# Side-chain changes in a nanobody against a DUF427 protein

The target is a small DUF427 domain-containing protein.

Target sequence: MPIARATIDDIVLAESPTWETVEGNVYFPPTAIQDKSLFVPTDLSTYCPWKGDAAYYSVVIGEKTIPNAAWYYPKPYDAASNIKDHVAFYTNKVNVSVEE

The binder is a nanobody, a single antibody domain with three variable loops (CDR1 to CDR3) on a conserved framework.

Starting nanobody sequence: QVQLVESGGGLVQAGGSLRLSCAASGSISRFDYMGWYRQAPGKQRELVAAIFRSGSTVYADSVKGRFTISRGNAKNTVYLQMNSLSVEDTAVYYCAAFNRVFDRSLGVPKWKGYWGQGTQVTVSS

Here is the predicted structure of the unmutated complex.
Amino acid sequence: MPIARATIDDIVLAESPTWETVEGNVYFPPTAIQDKSLFVPTDLSTYCPWKGDAAYYSVVIGEKTIPNAAWYYPKPYDAASNIKDHVAFYTNKVNVSVEE
Amino acid sequence: QVQLVESGGGLVQAGGSLRLSCAASGSISRFDYMGWYRQAPGKQRELVAAIFRSGSTVYADSVKGRFTISRGNAKNTVYLQMNSLSVEDTAVYYCAAFNRVFDRSLGVPKWKGYWGQGTQVTVSS
Repeated sequence: MPIARATIDDIVLAESPTWETVEGNVYFPPTAIQDKSLFVPTDLSTYCPWKGDAAYYSVVIGEKTIPNAAWYYPKPYDAASNIKDHVAFYTNKVNVSVEE
Repeated sequence: QVQLVESGGGLVQAGGSLRLSCAASGSISRFDYMGWYRQAPGKQRELVAAIFRSGSTVYADSVKGRFTISRGNAKNTVYLQMNSLSVEDTAVYYCAAFNRVFDRSLGVPKWKGYWGQGTQVTVSS
């Protein structure tokens, strides 16, 4: 059974056997977040014309901060309701993989 | 300068059909995404239907099976065919087009959008 995983160095940020794939991005259900204390909400908001407004987290590991590394849609449009509150990561900042 | 002009709105009885058109001032193939939105009085604007450059489409659940988005690249026009209309479909309908851009000040990708002025659709019982 495949498992999706998001990591920085050796730290697992999210891990789940279930996820959504939208526009090539892996969206982890909120229950897949391993340690919520590493995720710090930010003031950034961006608009996607078919998903709605995204909100953002920075990821903080020790003294290292990776700004706005993850996003989610708290109030998506109907067409994106399947990813409500799911967390996605920028792959240039976070390693995201699906392992068989 | 991109201009989008909606047409085809009007008054229609419940159960009826309308076809909205959105004419662009230039080639619509240059946009990553085009879509239709609607806003009823006192409500937030909502996505109705969209078509990506690839031809893939998305629809709001409330319109699936009744509305169809399409495009005519030779006519630089995006269409919304609306069938089986009900009073809940009454709204101003807006056409929009978007490109994906990178915002260097924010350090993230975002969508840059262009909007039409809207066309009224009124469904009477």

The site on the target includes the stretch from L44 to W50, where T46, Y47 and C48 lie in a strand and P49 and W50 in the following loop. Other target loops contribute E23, Y77, D78, A79, Y90 and K93. Residues are numbered sequentially along each chain, without an antibody numbering scheme, and every change is made in the nanobody. All structures and outcomes here are computed predictions, assessed where the two proteins meet, and none is a measurement.

## F52→K

In the starting design, F52 of CDR2 rests against target W50. This variant replaces its ring with a flexible, positively charged lysine.

Computed binding is about the same, and the starting design is kept. K52 only grazes target E23. Nanobody Y33 trades its hydrogen bond to the target's P49 backbone for one to W50, and nanobody W111 picks up target Y47. These adjustments may offset the lost ring contact, or that contact may matter little.

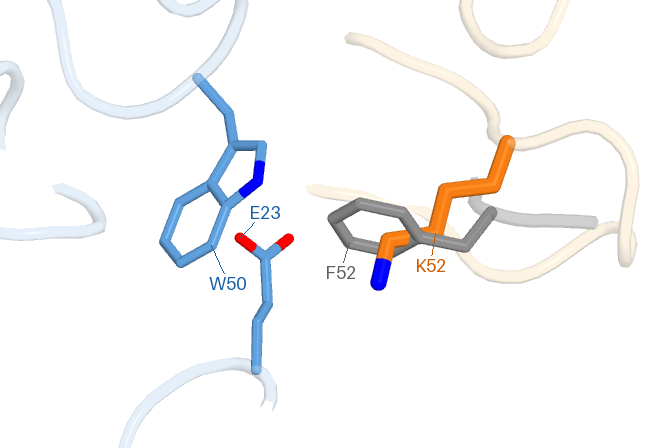
F52→K near target E23 and W50, with the old side chain in gray, the new one in orange and target residues in blue. Only one of the repeated predictions is pictured each time, with dashes for its possible hydrogen bonds; the text goes by what most predictions agree on, which may be fewer bonds.

## Y33→W + F98→S

Y33 in CDR1 touches target P49 and W50 and hydrogen-bonds to the P49 backbone, while F98 in CDR3 lies against target Y47 and P49. The first ring grows, and the second becomes a small polar group.

The pair is strongly disfavored by the calculation and is dropped. No reliable arrangement of the complex emerges. Crowding at 33 or lost hydrophobic contact at 98 could be responsible.

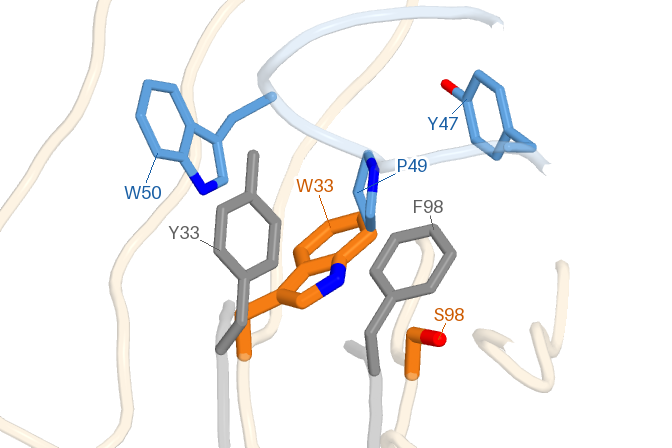
Y33→W + F98→S with target Y47, P49 and W50.

## Y33→I

Here Y33 alone changes, exchanging the ring and hydroxyl that meet target P49 and W50 for a shorter, branched hydrocarbon.

This variant is a far better predicted binder and becomes the best design so far. I33 retains only the contact with target P49, while nanobody framework residue W115 now meets target Y47. A compact side chain may let the nanobody settle more snugly, which could outweigh a lost hydrogen bond.

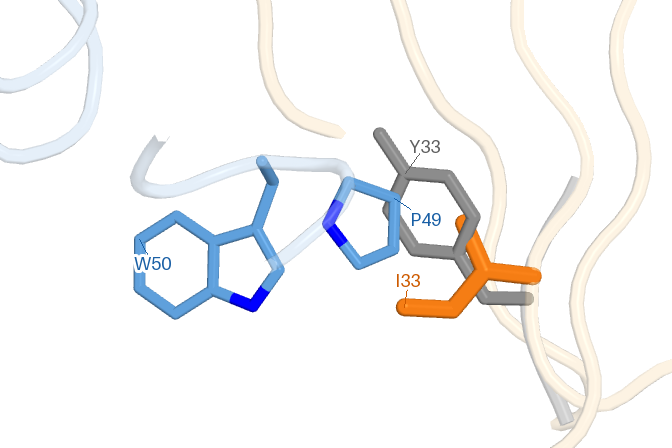
Y33→I beside target P49 and W50.

## K110→D

On the design carrying I33, K110 of CDR3 makes only glancing contact with target T46. Aspartate shortens the side chain and reverses its charge.

Predicted affinity is essentially unchanged, so K110 stays. D110 sits against target T46 and hydrogen-bonds to the target's Y47 backbone. The cost of stripping water from a carboxylate may cancel what these contacts offer.

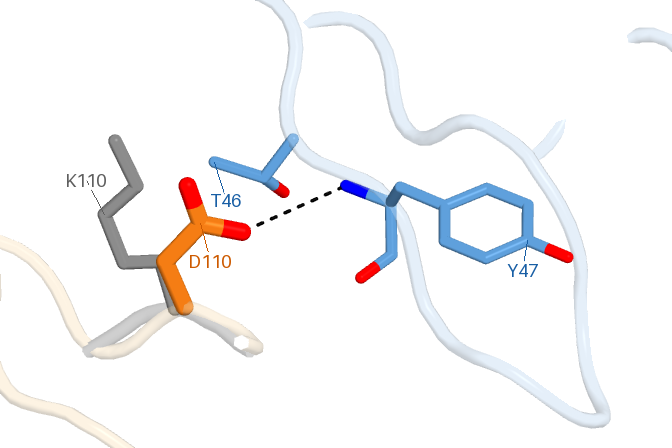
K110→D beside target T46 and Y47.

## V58→I + W111→Y

V58 in CDR2 touches target A79, and W111 in CDR3 covers target C48 and P49. Both changes stay within a chemical family, one aliphatic and one aromatic.

The calculation has no real preference, and neither change is carried forward. I58 now meets target W50, while Y111 still covers target C48 and P49. Tyrosine probably does much of tryptophan's job, although opposing effects of the two changes cannot be excluded.

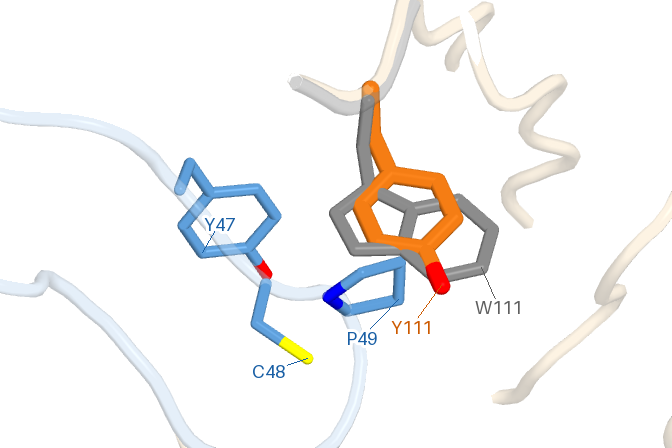
W111→Y with target Y47, C48 and P49.

## F98→V + V108→Y

Within CDR3, F98 lies against target Y47 and P49, and V108 against target Y90. This variant removes a ring at the first position and adds one at the second.

Computed binding goes down sharply, and the pair is set aside. The model cannot place the nanobody with confidence. A gap at 98 and excess bulk at 108 are both plausible causes, and this variant does not separate them.

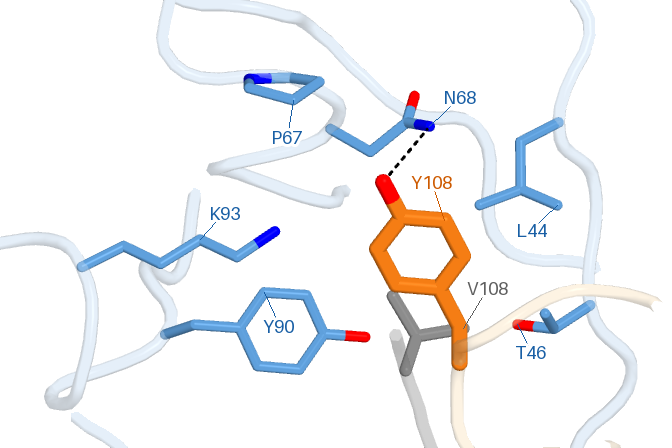
V108→Y among target residues including L44, Y90 and K93.

## F52→V + F98→I

Two phenylalanines become branched aliphatic residues: F52, which touches target W50, and F98, which touches target Y47 and P49.

The result is a much poorer predicted binder, so both rings stay. Its docking is too uncertain for contacts to be read. Since position 52 has already accepted lysine, suspicion falls more on 98, though only by inference.

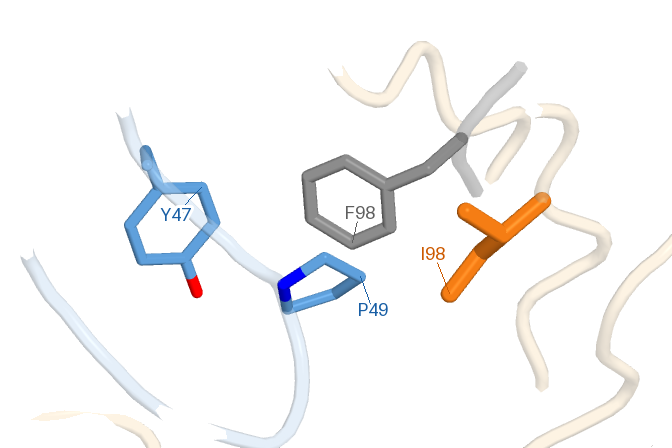
F98→I, one change of this pair, with target Y47 and P49.

## W111→L

The broad indole ring of W111 spans target C48 and P49. Leucine is also hydrophobic, but smaller and not flat.

This change is expected to reduce affinity greatly and is not kept. No dependable binding geometry is found. Together with the tolerated variant containing Y111, this suggests that the position needs an aromatic face. Such faces often stack well against proline rings like that of target P49.

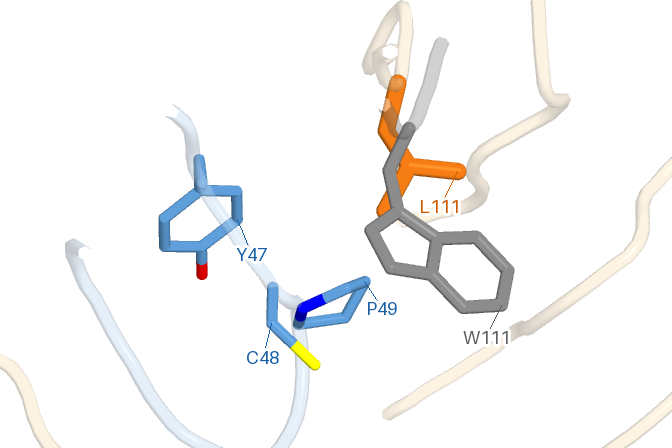
W111→L beside target Y47, C48 and P49.

## F52→W + K110→I

F52, against target W50, gains a larger ring. K110, which just brushes target T46, loses its charge and becomes hydrophobic.

The pair is predicted to boost binding, and both changes join I33 in the best design so far. W52 still touches target W50, and I110 still only brushes target T46. The contacts therefore do not explain the gain, and neither change can take the credit alone.

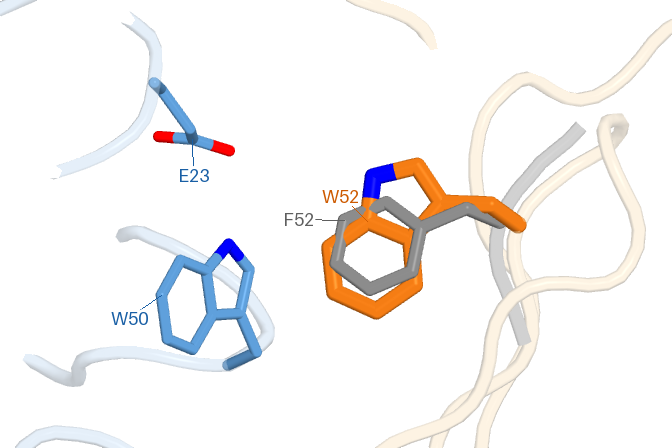
F52→W near target E23 and W50.

## F98→V

On the design with I33, W52 and I110, F98 still rests on target Y47 and P49. Valine now replaces it with no accompanying change.

The calculation strongly disfavors this variant, and F98 stays. The complex has no trustworthy predicted arrangement. This time the loss belongs to position 98, where valine is probably too short to fill the space the ring occupies.

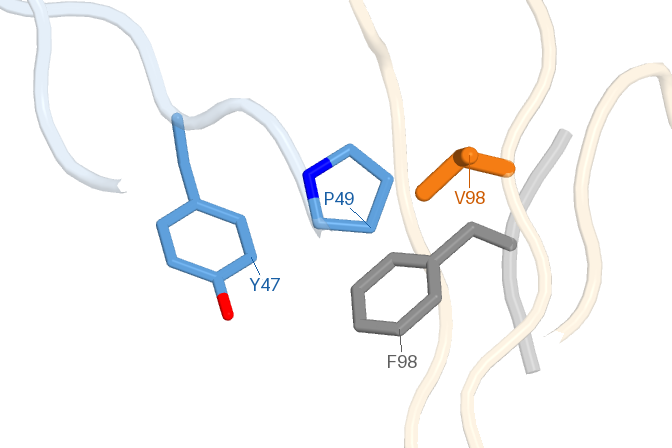
F98→V beside target Y47 and P49.

## G107→D

G107 in CDR3 has no side chain and no consistent contact with the target. Aspartate adds a negative charge there.

Computed binding goes up, and D107 becomes part of the best design so far. It forms a salt bridge with target K93. The likely benefit is that a previously idle position now pairs with an opposite charge, without giving up a contact of its own.

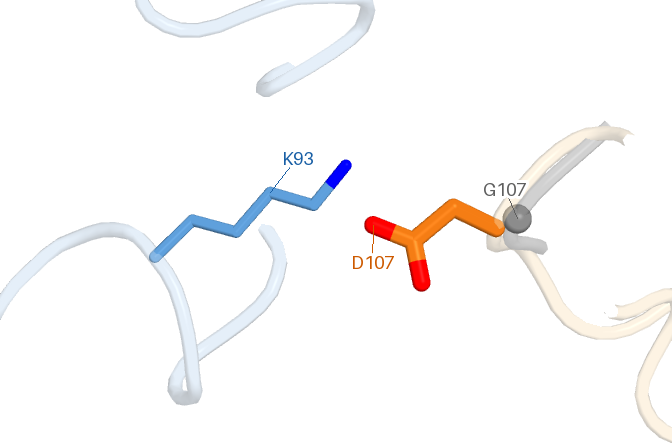
G107→D with target K93.

## I33→T + F98→L

I33 touches target P49, and F98 touches both that proline and target Y47. Threonine makes the first position smaller and more polar, and leucine removes the ring from the second.

Together they are predicted to diminish binding greatly, and neither is kept. Both new residues retain their predecessors' partners. Nanobody Y37 and W111 gain packing against target P49 and Y47 respectively, while nanobody V58 loses target A79. These shifts do not account for so large a drop; the same partners may simply be fitted less well.

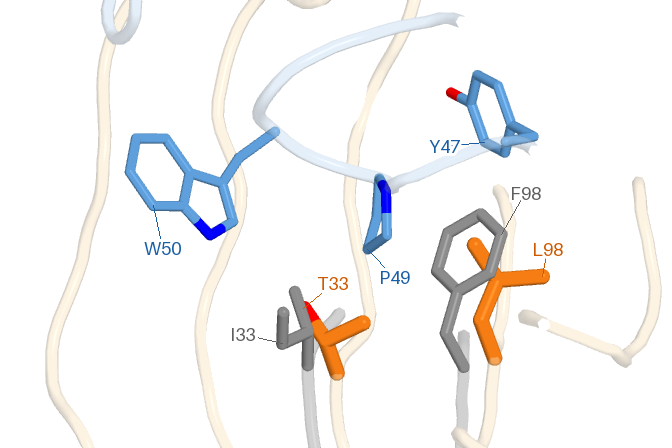
I33→T + F98→L with target Y47, P49 and W50.

## F98→I

Isoleucine, earlier paired with a change at 52, now replaces F98 alone at its contact with target Y47 and P49.

Predicted affinity falls steeply, and the change is discarded. The nanobody's placement is again uncertain. Every variant lacking F98 has fared much worse, which suggests that hydrophobicity cannot substitute for the ring's reach and flat shape.

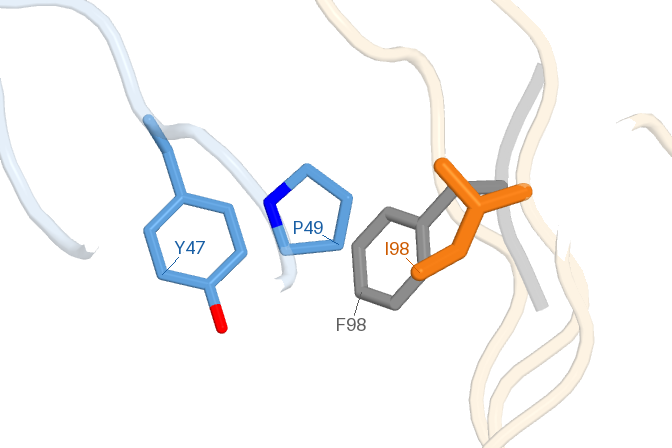
F98→I beside target Y47 and P49.

## P109→L

P109 in CDR3 lies against target Y90, and as a proline it restricts the loop's backbone. Leucine is larger and allows more backbone freedom.

This is a far poorer predicted binder, so proline stays. L109 finds no stable partner, nanobody D107 loses its salt bridge to target K93, and nanobody V108 parts from target L44. The spread of losses suggests that proline holds its neighbors in position.

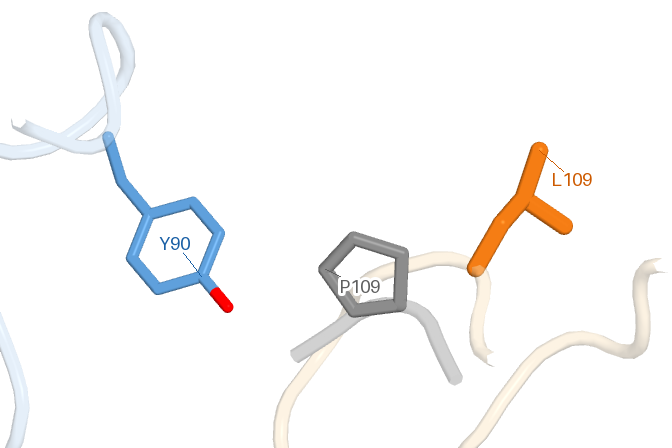
P109→L beside target Y90.

## P109→G

The same proline, resting on target Y90, now becomes glycine, the smallest and most flexible residue.

The change is expected to reduce affinity, though less severely than leucine, and is not adopted. G109 makes no lasting contact, and the same links to target K93 and L44 disappear. Matching losses with a large and a tiny replacement point to loop shape, with leucine's bulk perhaps adding a further penalty.

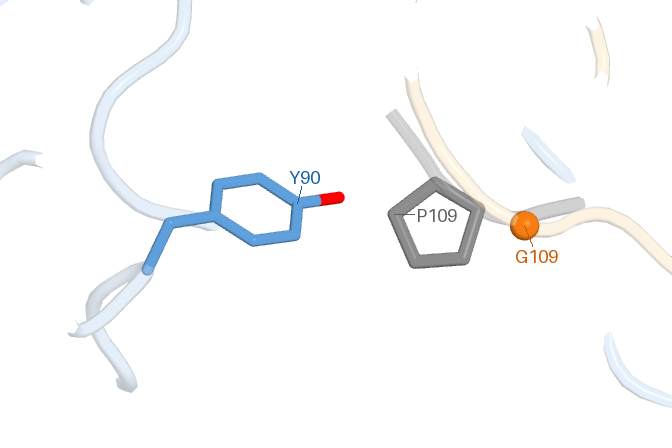
P109→G beside target Y90.

## W52→L

W52 in CDR2 sits against target W50. Leucine replaces its double ring with a smaller aliphatic group.

Computed binding holds roughly level, and W52 is retained. L52 only skims target E23, while nanobody V58 takes up contact with target W50, possibly compensating. As with lysine earlier, position 52 appears able to do without a ring.

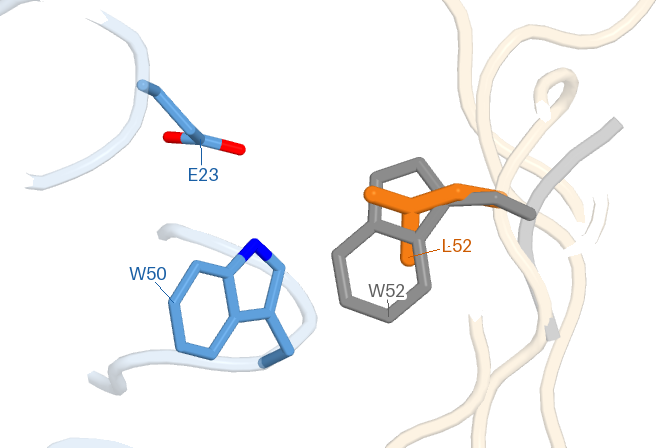
W52→L near target E23 and W50.

## Y33→I + F52→W + G107→D + K110→I

The best design overall carries these four changes and is a far better predicted binder than the start, with a confidently modelled interface.

Final nanobody sequence: QVQLVESGGGLVQAGGSLRLSCAASGSISRFDIMGWYRQAPGKQRELVAAIWRSGSTVYADSVKGRFTISRGNAKNTVYLQMNSLSVEDTAVYYCAAFNRVFDRSLDVPIWKGYWGQGTQVTVSS

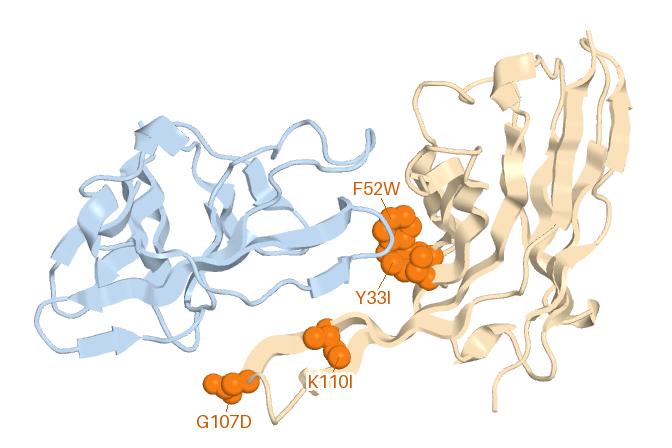
The whole final complex, with the target in pale blue, the nanobody in pale orange and the side chains that differ from the start as orange spheres.

## What this target wants from a binder

The predictions favor close hydrophobic packing around target Y47, C48 and P49. On the nanobody, that means phenylalanine at 98, an aromatic ring at 111, and compact isoleucine in preference to tyrosine at 33. The nanobody framework adds to this patch: Y37 hydrogen-bonds to the target's P49 backbone, L47 meets target W50 and Y77, and W115 meets target Y47.

At a second patch, nanobody L106, V108 and P109 cover target L44 and Y90. Here the predictions favor proline at 109, probably for loop shape, and aspartate at 107 to pair with target K93.

Nanobody positions 52 and 110 are more permissive. W52 and I110 are favored as a pair, though leucine serves about as well at 52. The changes to avoid, by these calculations, are smaller nonaromatic residues at 98, leucine at 111, and leucine or glycine at 109.